Scientist: The site on this Bacillus DUF1934 domain-containing protein is mostly beta strands, with methionines and aromatic rings lying beside charged side chains. How does a minibinder cover the greasy parts while accommodating the charges?

The target is MGQSEGVAVQITFSSEINDQGEKAHFSFATTGLYYIKGRNSYLRFDEKLHNGESVKTTVRWSNHEAWIKRTGTVTMKLPFIVGETTKGMYENVQGKMEMTANTDKIQSSWNPRDKQGDFELQYRLSMLGNKLGIYQIVIQFKEENHS

The starting binder is MKNLTEKEKKRAKLIRFLKLLVYVLLDAVTGEAREGVKPETSKEKRKKRYTRVIVKLASQYLDEYDVTEDELEEIAKDVVDEILAQI

In silico complex, binder last:
């Protein structure tokens, strides 16, 4: 058994998009794994899309860097570096799309007493030379079966 | 020999491209493609927003696909309608 398998967590994923004052908010809850390898923290969870497709999502972060990777019927990687513009890729059966992120903020915390943490990411997204808005992602997670 | 015309081939490529844009927006940008997500706005407002965004993204390719702006908007509405009907 690998020592990096981590602990089971309850996850609340929230995102807010602000496109020139037009706002949208989405959230969902799921379960997954939280683990640490070296200086990096990882959250790993499965997502189910409305069309029945499955995706495995991994969020990795450190002090000033993160990435989101998704695999399955979708392949995606979008890296984030605070104060920098990074390029990512999204691919599905329709094709591939490059995405560009300019990252404003990466913050996280873990409370070992309460066995819960959060991860916060804010970035500006572009595609095909067009700005799509400012995105804030907040992920809250808490150990499932600790007493 | 019953082949698609060049215009029909370009139309099919445009539709595939617009579908890619909608899926990227639904899945990677908003997350609305995820099961269990409850959007706070009506489906009609979301349809309009997605249509507006993909038209904006694709409008630089009118000549490549041999379409007018009005044609692009109509095709985009149909693509958004089709995909959002599945969620």
């Amino acid at each position: 058994m690998g020592q990096s398998e981590g602990v089971a967590v309850q996850i609340t994923f929230s995102s807010e998009i602000n496109d020139q004052g037009e706002k949208a908010h989405f959230s969902f809850a799921t379960t997954g794994l939280y683990y640490i390898k070296g200086r990096n923290s990882y959250l790993r969870f499965d997502e189910k899309l409305h069309n029945g497709e499955s995706v495995k999502t991994t969020v990795r972060w450190s002090n000033h860097e993160a990435w989101i990777k998704r695999t399955g019927t979708v392949t995606m990687k979008l890296p984030f570096i605070v104060g920098e513009t990074t390029k990512g890729m999204y691919e599905n059966v329709q094709g591939k799309m490059e995405m560009t992120a300019n990252t404003d903020k990466i913050q996280s915390s873990w409370n070992p007493r309460d066995k819960q943490g959060d991860f916060e990411l804010q970035y500006r997204l572009s595609m095909l030379g067009n700005k799509l808005g400012i995105y804030q992602i907040v992920i809250q997670f808490k150990e499932e079966n600790h007493s | 020999m019953k082949n698609l015309t060049e215009k029909e081939k370009k139309r099919a490529k445009l539709i595939r491209f617009l579908k890619l844009l909608v899926y990227v927006l639904l899945d990677a940008v908003t997350g609305e493609a995820r099961e269990g997500v409850k959007p706070e706005t009506s489906k009609e407002k979301r349809k309009k927003r997605y249509t507006r965004v993909i038209v904006k993204l694709a409008s630089q390719y009118l000549d490549e696909y041999d379409v007018t702006e009005d044609e692009l908007e109509e095709i985009a509405k149909d693509v958004v309608d089709e995909i959002l009907a599945q969620i």

Colleague: Every structure and every effect on binding here is a computational judgment, not a measurement. Edited residues are the binder's, and the residues they touch are the target's. Our baseline is the best design so far.

Scientist: Take Glu32 to Tyr with Val37 to Met. Both loop residues touch Phe26, and Val37 also touches Phe28. Is this a worse binder than the baseline?

Colleague: No, it is predicted to bind about the same, so the baseline stays. The larger side chains meet the same rings, so extra bulk seems to add little.

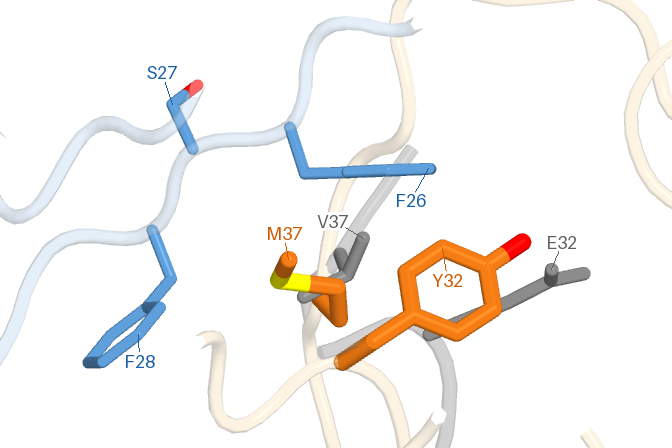
Val37 to Met and Glu32 to Tyr near Phe26 and Phe28, with old side chains gray, new ones orange and target residues blue. In every panel, a dashed line is a polar contact in that particular model; the text counts only contacts that most of the models share.

Scientist: Loop residue Lys38 grazes Ser27, while Leu57 in helix 2 rests on Met127, Leu128, Asn130 and Leu132. Do Lys38 to Gly and Leu57 to Phe weaken binding?

Colleague: Yes, the prediction is weaker. Gly38 has no stable contact, and Phe57 keeps leucine's partners, but the binder's Arg16 loses its hydrogen bonds to the target backbone. The ring may displace helix 1, or glycine may loosen the loop.

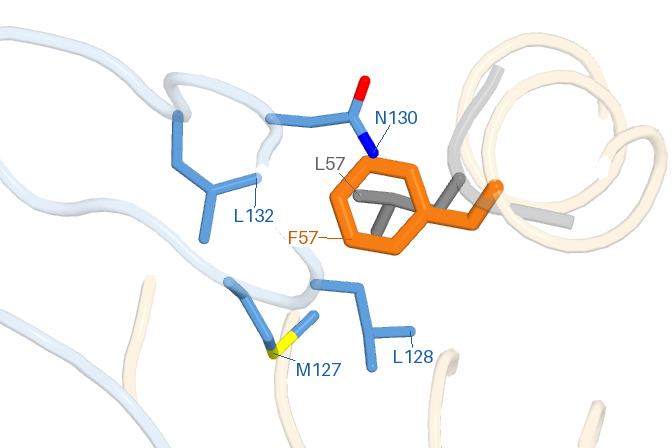
Leu57 to Phe beside Met127, Leu128, Asn130 and Leu132.

Scientist: Are Glu32 to Gln and Glu40 to Gln bad news? In the loop, Glu32 lies on Phe26 and Glu40 brushes His25.

Colleague: No, the computed news is neutral. Gln32 stays on Phe26, and Gln40 pairs backbones with His25. Neither negative charge appears essential.

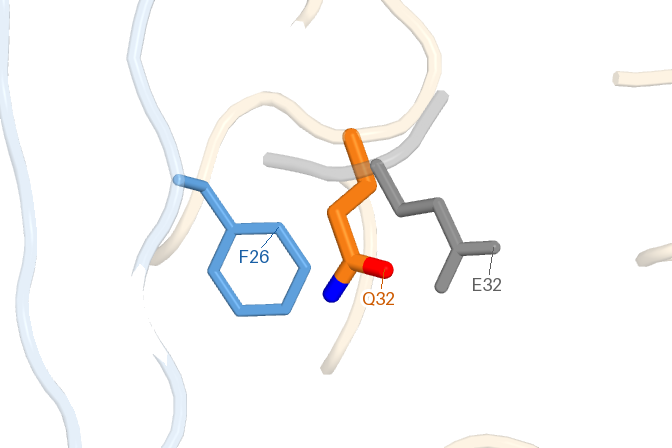
Glu32 to Gln beside Phe26.

Scientist: Leu20 in helix 1 lies against Gln94, Gly95 and Met97. Assess whether Leu20 to Tyr damages binding, together with Glu32 to Leu at the Phe26 contact.

Colleague: It does; modelled binding suffers. Tyr20 adds a hydrogen bond to the Gly95 backbone, but the binder's Arg16 lets go of Val93 and Gln94, and Leu32 leaves Phe26. Either change could be responsible.

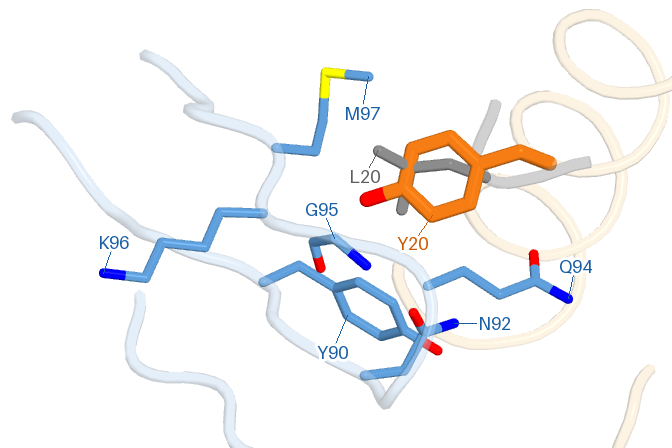
Leu20 to Tyr among Tyr90, Gln94, Gly95 and Met97.

Scientist: In helix 1, Lys19 touches Gln94, and Val29 touches Leu125 and Tyr135. With Lys19 to Arg and Val29 to His, does the binder hold on differently?

Colleague: Not really; the expected hold is as before. Arg19 keeps Gln94, while His29 also reaches Met99 and hydrogen-bonds to Tyr123. Burying a polar ring may cost what those contacts earn.

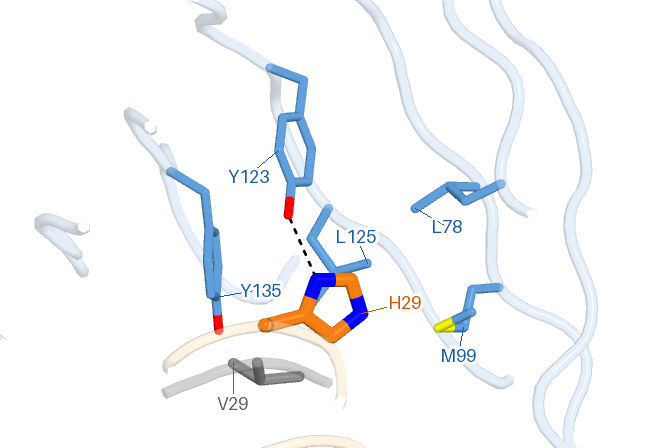
Val29 to His near Met99, Tyr123, Leu125 and Tyr135.

Scientist: Also in helix 1, Phe17 touches Leu128. Asp27 forms a salt bridge with Arg70 and a hydrogen bond with Tyr90, close to the like-charged Glu47. Do Phe17 to Tyr and Asp27 to Pro bring stronger binding?

Colleague: No, predicted binding weakens. Tyr17 trades Leu128 for Met97, and Pro27 touches Tyr90 and bonds to Arg70 through its backbone. Proline may strain the helix, or the tyrosine hydroxyl may dislike its greasy surroundings.

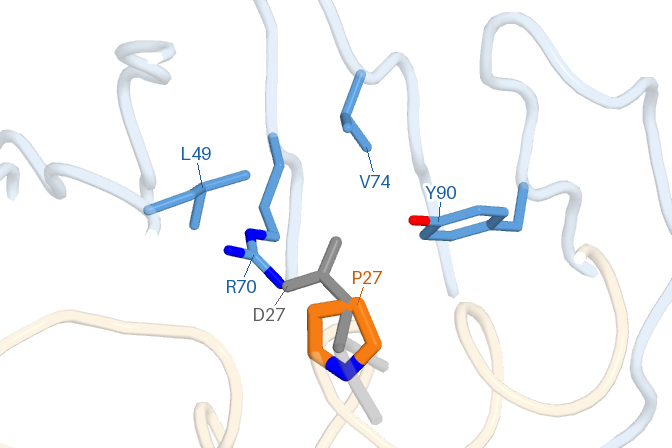
Asp27 to Pro near Arg70 and Tyr90.

Scientist: Val29 sits on Leu125 and Tyr135, and Val37 on Phe26 and Phe28. Is the binder worse after Val29 to Ser and Val37 to Ala?

Colleague: No, it binds about the same in the prediction. Ser29 keeps only Tyr135, and Ala37 just skims Ser27 and Phe28. Neither valine seems indispensable.

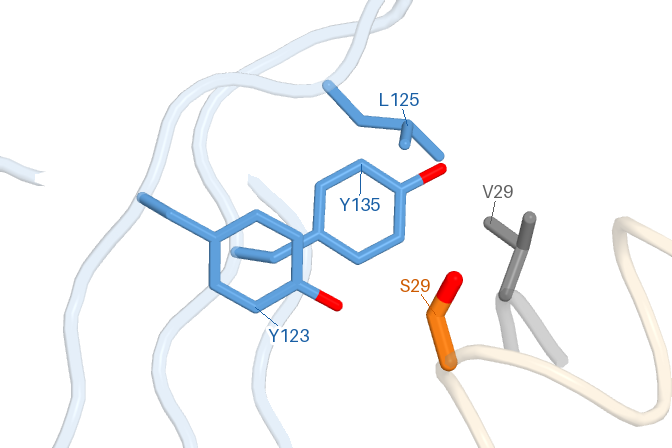
Val29 to Ser near Tyr123, Leu125 and Tyr135.

Scientist: Loop residue Arg34 lies on Phe28 and pairs with Glu47, near the positive Arg70. Gln60, after helix 2, hydrogen-bonds to the Leu128 backbone. Do Arg34 to Leu and Gln60 to Asn make a weaker binder?

Colleague: No, computed binding is essentially unchanged. Leu34 keeps the packing and a backbone bond to His50, while the shorter Asn60 loses contact. Relief from Arg70's repulsion may offset the lost salt bridge.

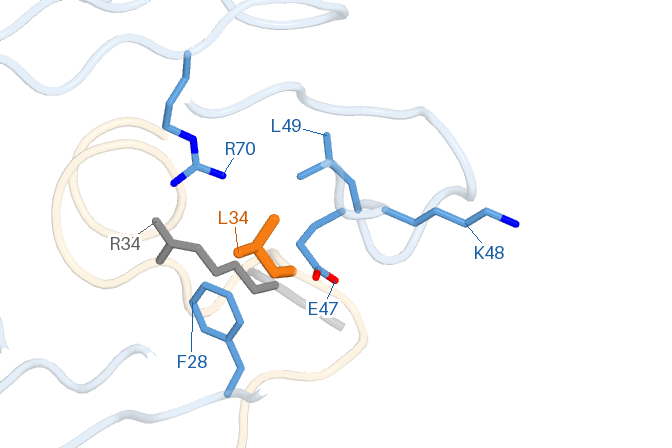
Arg34 to Leu beside Phe28, Glu47 and Arg70.

Scientist: Loop residue Glu35 pairs backbones with Lys48 and touches His50, as does the terminal Ile87. Are Glu35 to Lys and Ile87 to Met bad for binding?

Colleague: They are predicted to be neutral. Met87 stays on His50. Lys35 loses His50 but keeps the backbone bond, which may explain why reversing the charge is tolerated.

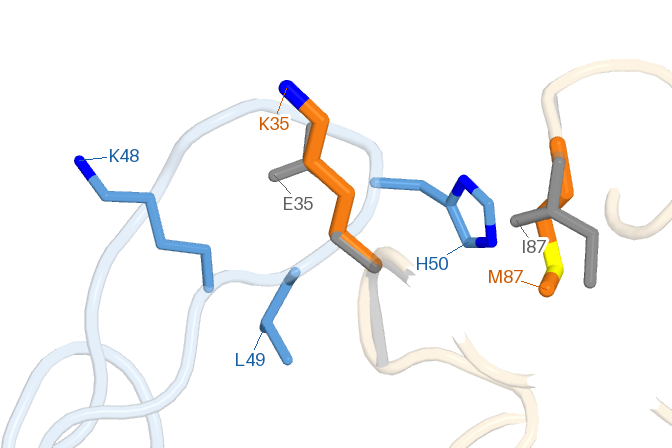
Glu35 to Lys and Ile87 to Met near Lys48 and His50.

Scientist: Assess Val29 to Ile with Leu57 to Pro. The valine covers Leu125 and Tyr135, and the leucine Met127, Leu128, Asn130 and Leu132. Is there damage?

Colleague: There is; expected binding suffers. Ile29 keeps its partners, but Pro57 loses Met127 and Leu132 and may distort helix 2. Position 29 tolerates other residues, so I suspect the proline, though it isn't isolated.

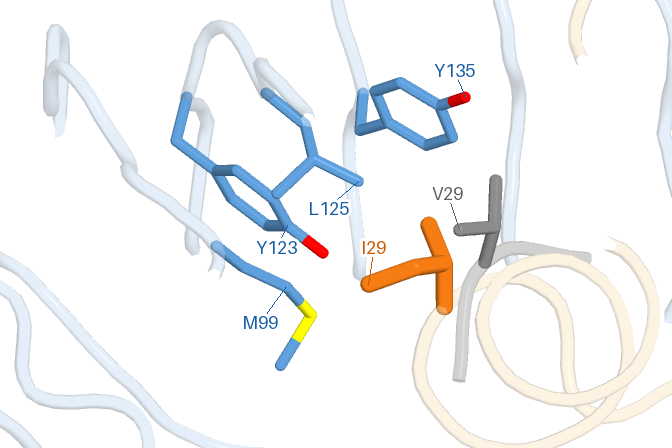
Val29 to Ile near Leu125 and Tyr135.

Scientist: Arg16 in helix 1 bonds to the backbone of Val93 and Gln94, and Val37 spans Phe26 and Phe28. Do Arg16 to Met and Val37 to Ile change the hold?

Colleague: Not really, according to the prediction. Met16 touches Gln94 without hydrogen bonds, and Ile37 keeps only Phe26. So losing Arg16's bonds probably doesn't by itself explain the earlier setbacks.

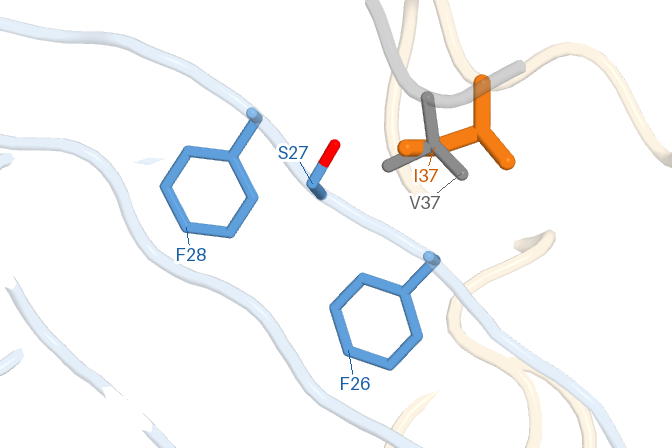
Val37 to Ile near Phe26 and Phe28.

Scientist: Asp27 bonds to Arg70 and Tyr90 near Glu47, while loop residue Gly31 has no regular partner. Do Asp27 to Ala and Gly31 to Asn strengthen binding over the starting baseline?

Colleague: Yes, stronger binding is predicted, and this becomes the baseline. Ala27 touches Tyr90 and bonds to Arg70 through its backbone, while Asn31 grazes Glu47, Leu49 and Arg70. The binder's Leu20 and Tyr23 now reach Tyr90. Alanine may remove repulsion from Glu47 while suiting the helix, as proline would not, but Asn31 could deserve the credit too.

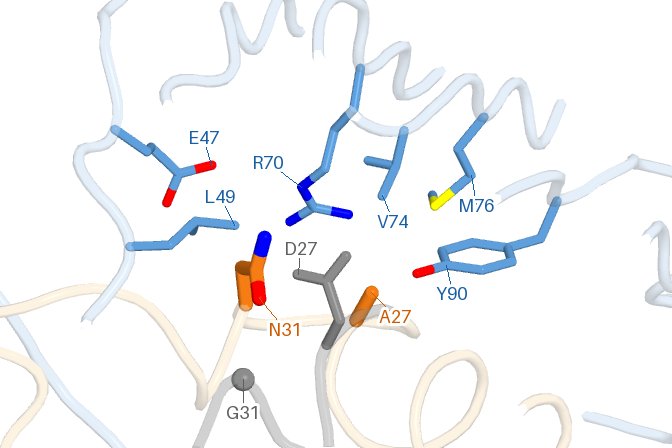
Asp27 to Ala and Gly31 to Asn near Glu47, Leu49, Arg70 and Tyr90.

Scientist: Phe17 now touches Met97 and Leu128. Val24, also in helix 1, nestles among Tyr90, Met97, Met99 and Met127. Is the binder worse after Phe17 to Tyr and Val24 to Ile?

Colleague: Yes, it is predicted to bind far worse. Tyr17 loses Leu128, Ile24 loses Met99, and the binder's Leu21 leaves Met97. Isoleucine may overfill a snug spot. Tyr17 also appears in an earlier weaker design, though never alone.

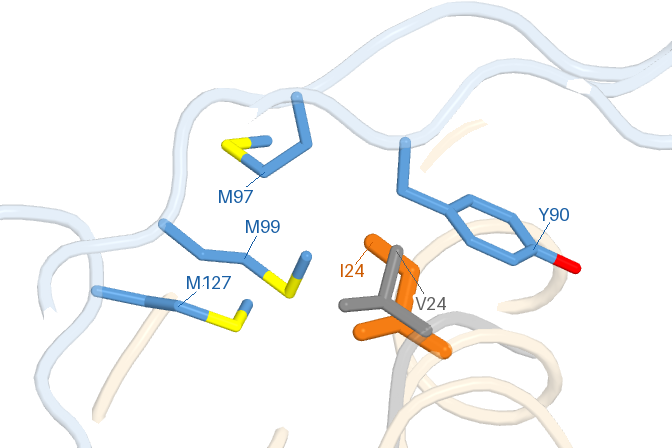
Val24 to Ile among Tyr90, Met97, Met99 and Met127.

Scientist: In the loop, Ala33 pairs backbones with His50, and Lys38 now does so with Ser27. Do Ala33 to Asp and Lys38 to Phe weaken binding?

Colleague: No, modelled binding is about level, so the baseline stays. Both backbone bonds survive, and Asp33 adds a salt bridge to Arg70. Giving up water around those charges may cancel the benefit.

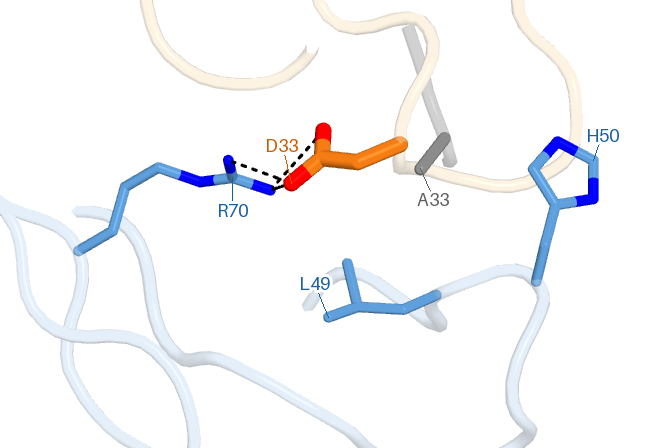
Ala33 to Asp near His50 and Arg70.

Scientist: Ala28 in helix 1 touches Tyr135 and bonds to Tyr123 through its backbone. Loop residue Pro39 rests on Phe26. Are Ala28 to Gly and Pro39 to Ala bad news?

Colleague: No, good news: predicted binding rises, and both edits join the baseline. Gly28 only brushes Arg70, Met76 and Tyr90, and Ala39 keeps Phe26. The binder's Val29, Thr30 and Asn31 gain Leu125, Tyr135 and Phe28, respectively. Added flexibility may let the loop settle, but the contacts can't say which edit matters.

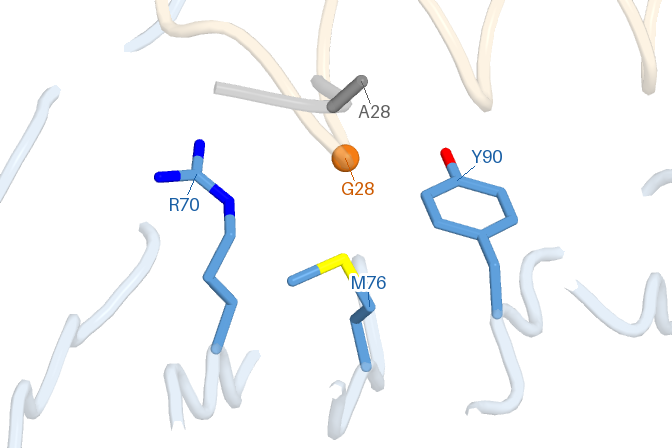
Ala28 to Gly near Arg70, Met76 and Tyr90, with the old binder laid onto the new pose.

Scientist: Tyr23 in helix 1 leans on Tyr90, and Val55 in helix 2 makes no lasting target contact. Assess whether Tyr23 to Gly and Val55 to Thr damage binding.

Colleague: They don't; computed binding is stable, and the baseline stays. Gly23 bonds to Tyr90 through its backbone, perhaps compensating for the ring, and Thr55 remains uninvolved.

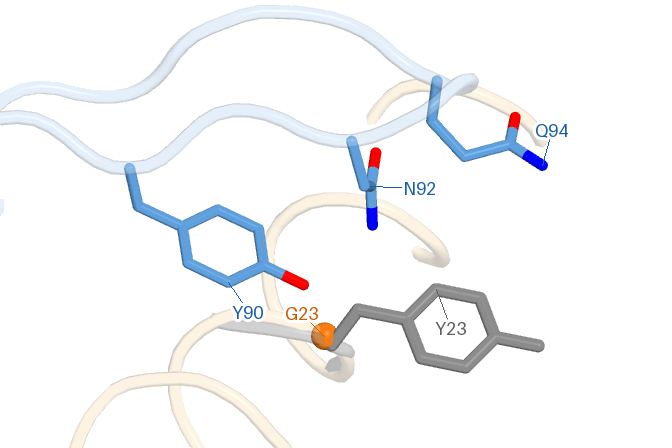
Tyr23 to Gly near Tyr90, Asn92 and Gln94.

Scientist: Which design is best overall?

Colleague: The one carrying Asp27 to Ala, Gly31 to Asn, Ala28 to Gly and Pro39 to Ala. It is predicted to bind far better than the start, with a confidently modelled interface in which Asn31 hydrogen-bonds to Glu47.

Its sequence is MKNLTEKEKKRAKLIRFLKLLVYVLLAGVTNEAREGVKAETSKEKRKKRYTRVIVKLASQYLDEYDVTEDELEEIAKDVVDEILAQI

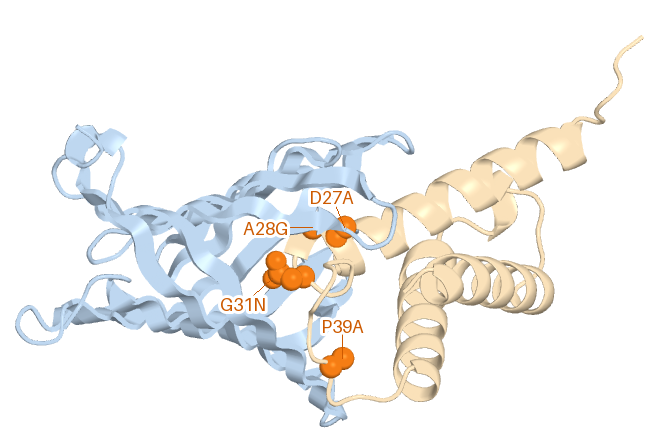
The final complex, with the target pale blue, the binder pale orange and side chains that differ from the start as orange spheres.

Scientist: So what does this target want?

Colleague: The predictions favor hydrophobic binder residues, Phe17, Leu20, Leu21, Val24 and Leu57, over the target's Tyr90, Met97, Met99, Met127, Leu128 and Leu132. They favor small, uncharged residues at binder positions 27 and 28 near Arg70, together with polar Asn31 and a small Ala39. The loop covers Phe26 and Phe28 and pairs its backbone with His25, Ser27, Lys48 and His50, accepting varied side chains at 33, 35, 37 and 38.

They disfavor designs with larger residues at 17, 20, 24 or 57, or helical prolines at 27 or 57. Because every edit comes paired, these preferences remain inferences.